Client: How does a small protein grip a surface where greasy side chains lie beside charged ones? My target is the ethyl tert-butyl ether degradation protein EthD from Chitinophagaceae, and I have a 64-residue minibinder.

Target sequence: MYKVTVLYEHPTDPDAFEKHFKEHHLPLAQAMARMSRIEITRFETSADGGKPAYYRMAEIFFTSKQVMEETMGSPEGQATINDLHNLTTTGVKILLGNVE

Starting binder: QPFSAEERVNRVADKLAEKMPPEQAENVMEYLRGSKSPEQFERRLRIILGFAGVPFEDVADALQ

In silico complex, binder last:
């Protein structure tokens, strides 16, 4: 399997982020028909009891790197990627890799 | 008519350098060089430009 991991930095307006994420971003992501699954995490705390380094994480799974590239390069994938710039102003980290 | 990833990278290199820092442009060009077909090159370009917030059309005319 291949995975795209999106780590969302803390938004300046968490309520606005949550509204856009649930009402607009997730529906766009779920329209990517060749995605195997998506997992969404909201971080509560870090292991030392402090504020977590990131606010949320999305993990999008594909059967292969080729399927990921075909899906993310499609109109549905491009719509999802482009919506990141509507969703967050504080930034994201995006990591691509093999699931072992 | 044979596909050359390097030739296509050379076409887009100046545009990439205009739109992103030099280190990022170099990493993008290396990723694009791994392409095996014109279709894979375009998909990779769309993905990277999308994540970077660079409109595909700003770069795409170099591929014409």

Consultant: It has to cover the nonpolar groups without stranding polar ones away from water or a partner. All the structures and binding effects here come from computation, and only experiments could confirm them.

The binder mainly uses its third helix, where Ile47 and Phe51 supply nonpolar packing and Arg44 forms a salt bridge with the target's Glu69. Tyr31, on the second helix, hydrogen bonds to that same glutamate. Each candidate is compared with the reference, the best design so far.

Client: The first candidate has lysine in place of Arg46, leucine in place of Ile48, tryptophan in place of Phe51 and alanine in place of Asp61. What happens?

Consultant: Originally, Arg46 makes a backbone hydrogen bond with the target's Gln78, and Phe51 rests against its Ile81, Leu84 and Ile94. Ile48 and Asp61 have no steady contact. The set is predicted to stabilize the complex and becomes the reference.

Trp51 keeps Ile81 and Ile94, gives up Leu84 and reaches Met72 and Leu96. Lys46 only grazes Gln78, while Leu48 and Ala61 stay clear. The binder's Tyr31 now lies against Lys65, Glu69 and Leu96, and its Gln40 loses a hydrogen bond to Glu69. The larger ring plausibly fills the nonpolar patch better, but no substitution can be credited alone.

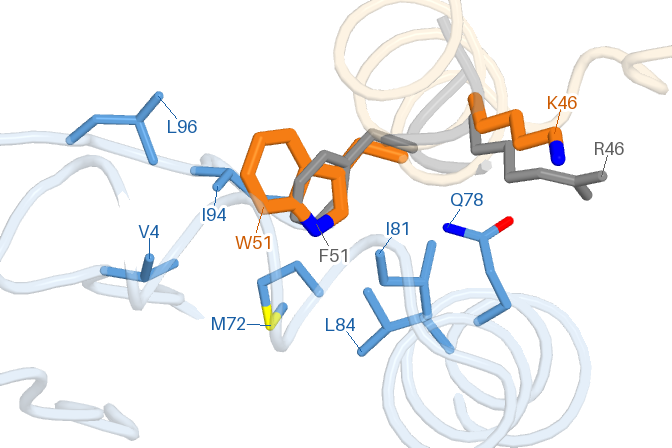
Tryptophan in place of Phe51 and lysine in place of Arg46 near target Met72, Gln78, Ile81 and Ile94, with old side chains gray, new ones orange and target residues blue. These views use one predicted model apiece and draw its polar contacts as dashes; the text counts only contacts that most of the models share.

Client: What about leucine in place of Tyr31?

Consultant: That tyrosine combines its new packing with the hydrogen bond to Glu69. With leucine, the modelled interaction gets much weaker, and no reliable bound arrangement emerges. Leucine is shorter and has no hydroxyl, so it probably cannot do both jobs.

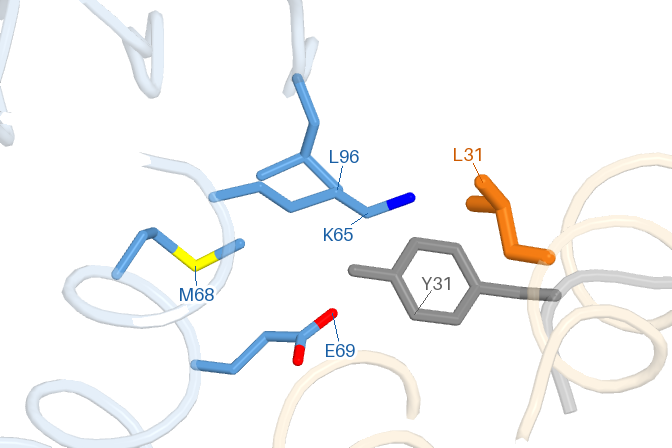
Leucine in place of Tyr31, with target Lys65, Glu69 and Leu96.

Client: And leucine in place of Gly53?

Consultant: This glycine, in the loop after the third helix, makes a backbone hydrogen bond with the target's His85. The candidate is a far poorer predicted binder. Leu53 does touch Leu84 and His85, but the backbone bonds to His85 from both this position and the binder's Gly50 disappear. The added bulk seems to disturb a close backbone approach.

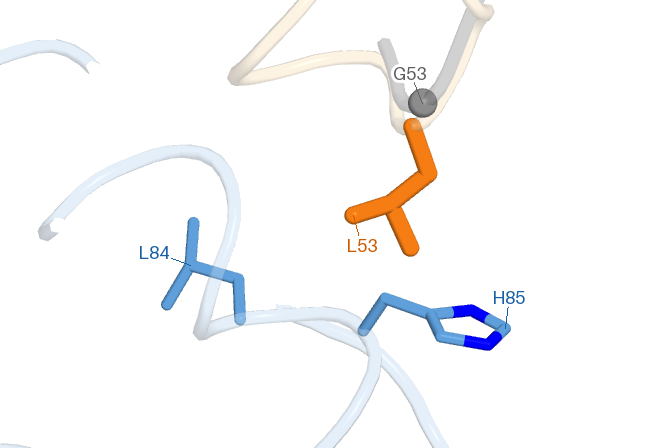
Leucine in place of Gly53, with target Leu84 and His85.

Client: Suppose we put leucine in place of Arg43.

Consultant: Arg43, on the third helix, leans on the target's Glu69 and Glu70. Predicted binding is essentially unchanged, and the reference stays. Leucine keeps those contacts and adds Gly73, which suggests that this position contributes through packing more than charge.

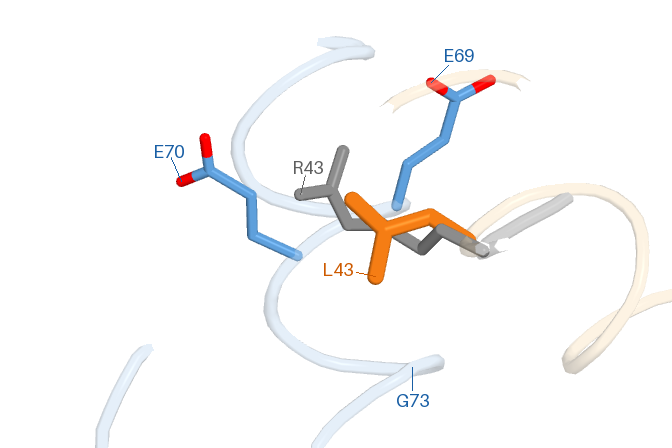
Leucine in place of Arg43, with target Glu69, Glu70 and Gly73.

Client: How does glutamate in place of Lys36 fare?

Consultant: Lys36 sits in a binder loop without any lasting target contact. The modelled interaction gets stronger, so Glu36 joins the reference. It makes no steady contact either, so the interface does not explain the gain.

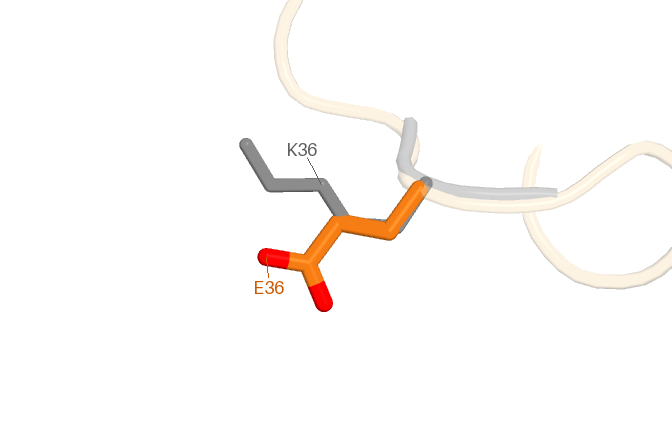
Glutamate in place of Lys36, with no target residue near enough to draw.

Client: Now take glutamine in place of both Arg43 and Arg44, alanine in place of Gly50 and isoleucine in place of Ala52.

Consultant: All are on the third helix. Arg43 contacts Glu69 and Glu70, and Arg44 packs and pairs with Glu69, though close to the target's like-charged Lys65. Gly50 has its backbone bond to His85, which Ala52 merely brushes. Together, the substitutions are predicted to destabilize the complex greatly.

Gln43 adds Gly73, and Gln44 trades the salt bridge for a hydrogen bond. Ala50 keeps its backbone bond and meets Ile81, while Ile52 still just brushes His85. The binder's Ile47 shifts from Gly73 toward Met68, and Gln40 regains its bond to Glu69. The lost charge pair or crowding at position 50 could be responsible, but their effects cannot be separated.

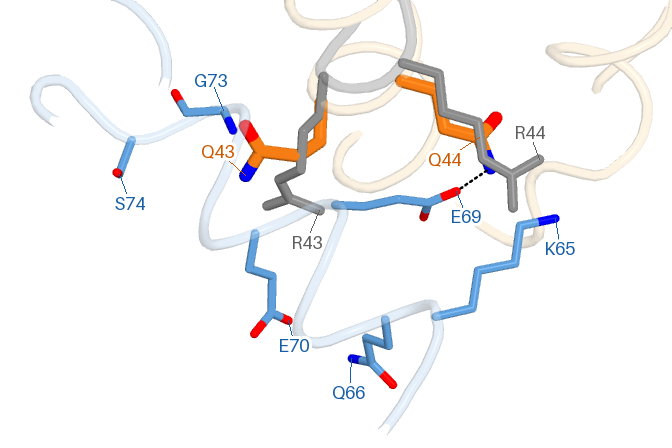
Glutamine in place of Arg43 and Arg44, with target Lys65, Glu69, Glu70 and Gly73.

Client: What does aspartate in place of Asn27 do?

Consultant: Asn27 is on the second helix and has no consistent contact with the target. This candidate is a better predicted binder, and it takes over as the reference. Asp27 also stays off the target. Like Glu36, it makes the binder more negative, but whether that is the cause remains unclear.

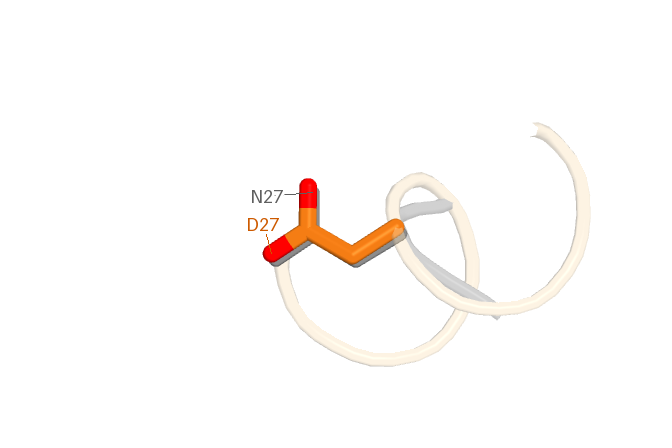
Aspartate in place of Asn27, with no target residue within drawing range.

Client: Consider phenylalanine in place of Tyr31, leucine in place of both Arg44 and Ile47, and glycine in place of Ala52.

Consultant: Tyr31 and Arg44 are polar partners of Glu69. Ile47 sits against the target's Glu69, Met72 and Gly73, and Ala52 is at the fringe of His85. The modelled interaction becomes far weaker, with no dependable placement for the binder. Removing both the hydroxyl and the positive charge could leave Glu69 poorly satisfied, though reshaping position 47 or loosening the helix with glycine may also matter.

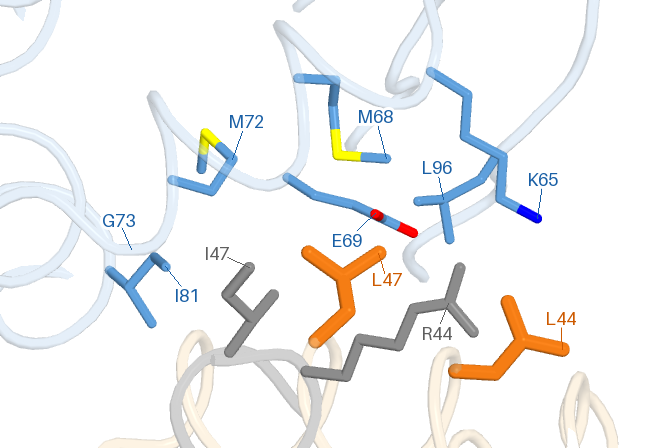
Leucine in place of Ile47 and Arg44, with target Lys65, Glu69, Met72 and Gly73.

Client: What about isoleucine in place of Gly50, on its own?

Consultant: Gly50 offers only backbone, hydrogen bonded to His85. Isoleucine is predicted to destabilize the complex severely, and the binder finds no convincing position. A branched side chain probably lacks room where the helix passes the target's Ile81.

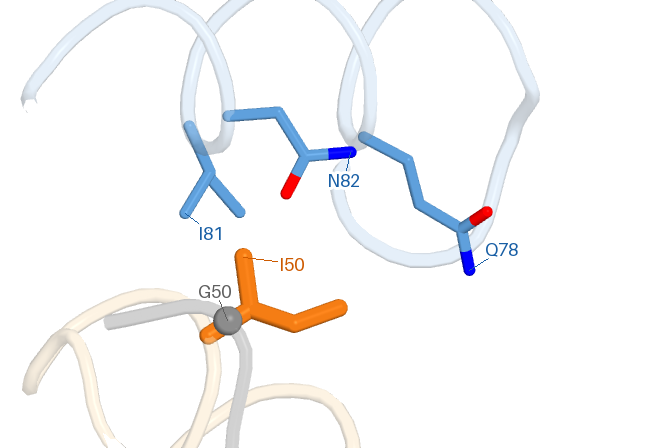
Isoleucine in place of Gly50, with target Gln78, Ile81 and Asn82.

Client: And methionine in place of Gly50?

Consultant: Starting from the same backbone contact with His85, this gives a much poorer predicted binder, whose position is again uncertain. Methionine is flexible and unbranched, so branching alone is unlikely to be the trouble.

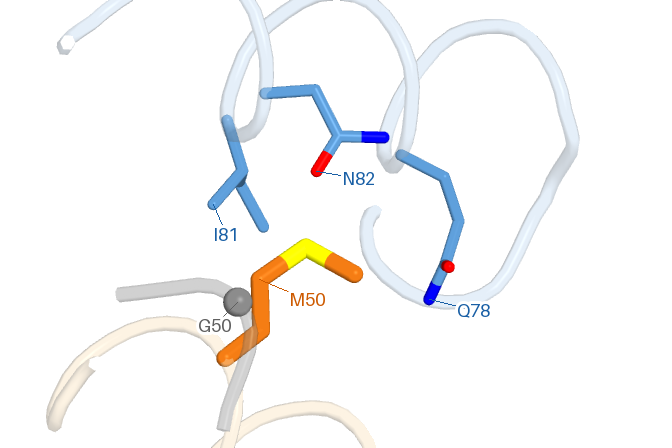
Methionine in place of Gly50, with target Gln78, Ile81 and Asn82.

Client: How about glycine in place of Ala60?

Consultant: Ala60 lies in the fourth helix, off the interface. The modelled interaction holds about level, and the reference keeps alanine. Glycine makes no steady contact either, consistent with a position that matters little to recognition.

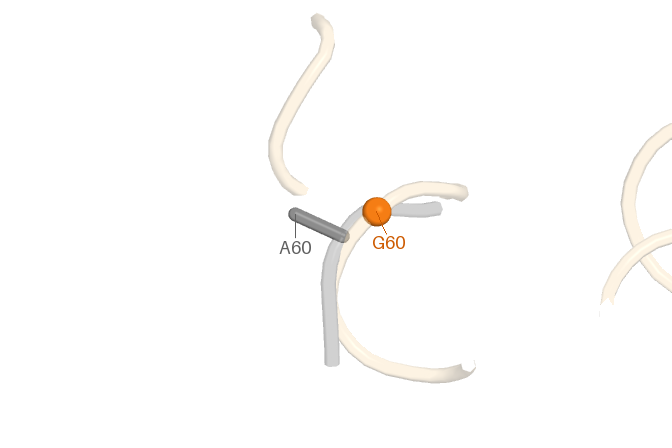
Glycine in place of Ala60, with no target residue close enough to show.

Client: What happens with asparagine in place of Gly50?

Consultant: The glycine's contact is still that backbone bond to His85. Asparagine makes the modelled interaction much weaker and leaves no trustworthy pose. Its amide can form hydrogen bonds, but polarity apparently does not make up for the space it takes.

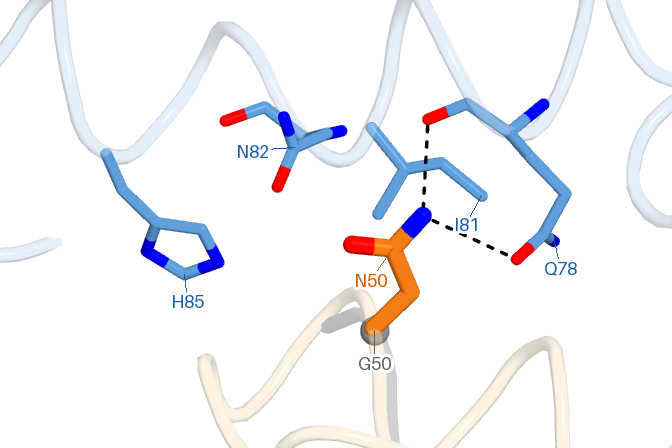
Asparagine in place of Gly50, with target Gln78, Ile81, Asn82 and His85.

Client: And phenylalanine in place of Ile47?

Consultant: Ile47 nestles against the target helix at Glu69, Met72 and Gly73. A large destabilization of the complex is predicted, and the binding arrangement is unresolved. Both residues are hydrophobic, so the likely problem is shape: a broad, rigid ring may suit this spot less than a compact branch.

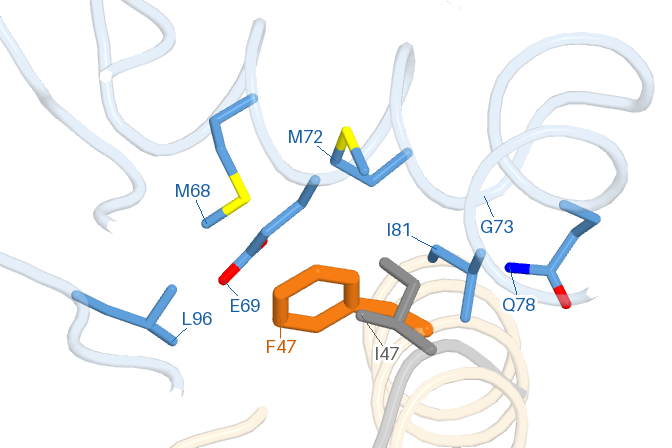
Phenylalanine in place of Ile47, with target Met68, Glu69, Met72 and Gly73.

Client: Take leucine in place of both Tyr31 and Ile47, methionine in place of Gln40 and lysine in place of Arg44.

Consultant: In the reference, Tyr31, Arg44 and Ile47 all engage Glu69, while Gln40 hardly reaches it. This combination is a far poorer predicted binder, with no credible pose. Leu31 was already very costly alone, so we cannot tell whether the other substitutions, including the charge-preserving lysine, are tolerated.

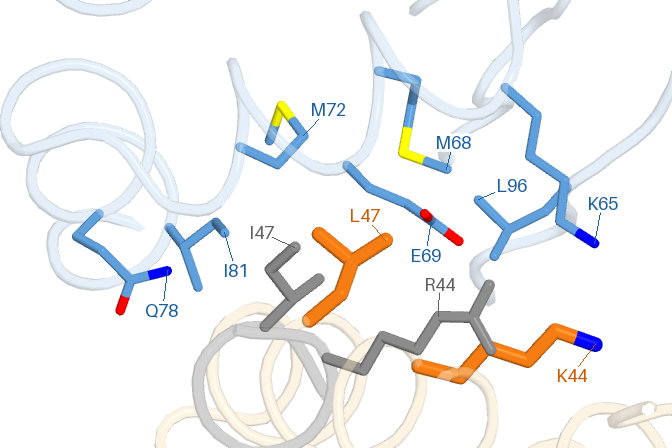
Leucine in place of Ile47 and lysine in place of Arg44, with target Lys65, Glu69 and Met72.

Client: What about glutamine in place of Gly50?

Consultant: It replaces the residue whose backbone holds His85, and the modelled interaction weakens sharply. No well-defined complex results. Since polar and nonpolar side chains fare alike here, lack of space is the simplest inference.

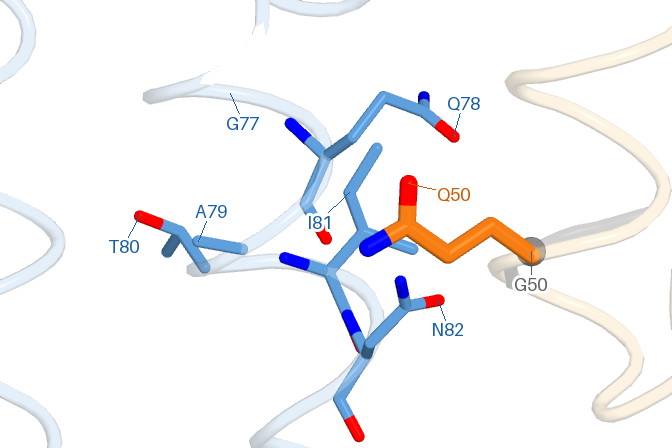
Glutamine in place of Gly50, laid onto the earlier design's pose, with target Gln78, Ile81 and Asn82.

Client: Suppose we combine tyrosine in place of Arg43, serine in place of Arg44, phenylalanine in place of Ile47 and methionine in place of Gly53.

Consultant: Arg43 rests on Glu69 and Glu70, Arg44 makes the salt bridge, and Ile47 covers Glu69, Met72 and Gly73. In the current reference, Gly53 only skims His85. These substitutions are predicted to destabilize the complex heavily.

Tyr43 adds Gly73, Ser44 scarcely meets Glu69, and Phe47 exchanges Gly73 for Met68. Met53 touches Leu84 and His85, and Gly50 loses its backbone bond, as happened with Leu53. Several changes could contribute, and the new packing evidently does not compensate.

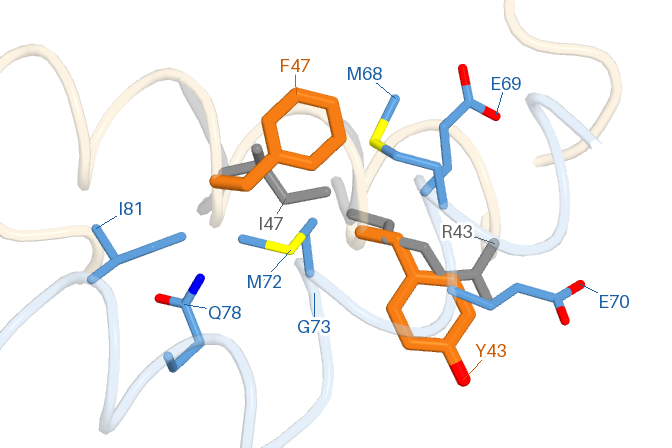
Phenylalanine in place of Ile47 and tyrosine in place of Arg43, with target Met68, Glu69, Glu70, Met72 and Gly73.

Client: Which design comes out best overall?

Consultant: The reference carrying Asp27, Glu36, Lys46, Leu48, Trp51 and Ala61. It is a far better predicted binder than the start, with a confidently modelled interface.

Final binder: QPFSAEERVNRVADKLAEKMPPEQAEDVMEYLRGSESPEQFERRLKILLGWAGVPFEDVAAALQ

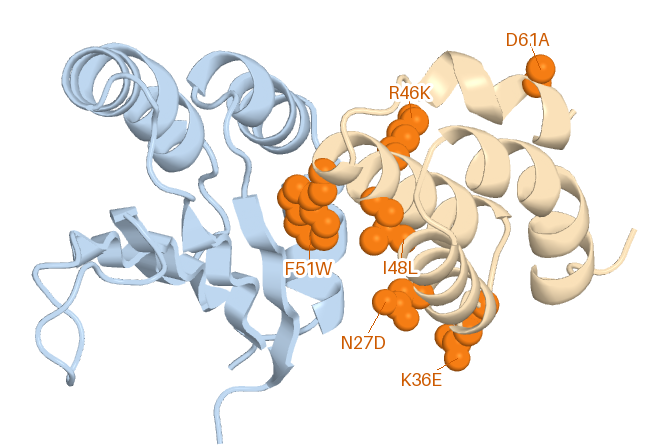
The whole final complex, with the target pale blue, the binder pale orange and side chains that differ from the start as orange spheres.

Client: So what does this target want from a binder?

Consultant: The predictions favor a large aromatic at binder position 51, where tryptophan ends up against the target's Val4, Met72, Ile81, Ile94 and Leu96, although that substitution was never isolated. They favor compact isoleucine at 47 and polar partners for Glu69: tyrosine at 31 and, on evidence from combinations only, arginine at 44. Position 43 accepts leucine as readily as arginine, and acidic residues at 27 and 36 help for reasons the contacts do not reveal.

Near the target's His85, they favor glycine at binder positions 50 and 53, letting the backbone come close. Avoid bulk at either position, an aromatic ring at 47, and substitutions that strip Glu69 of its partners.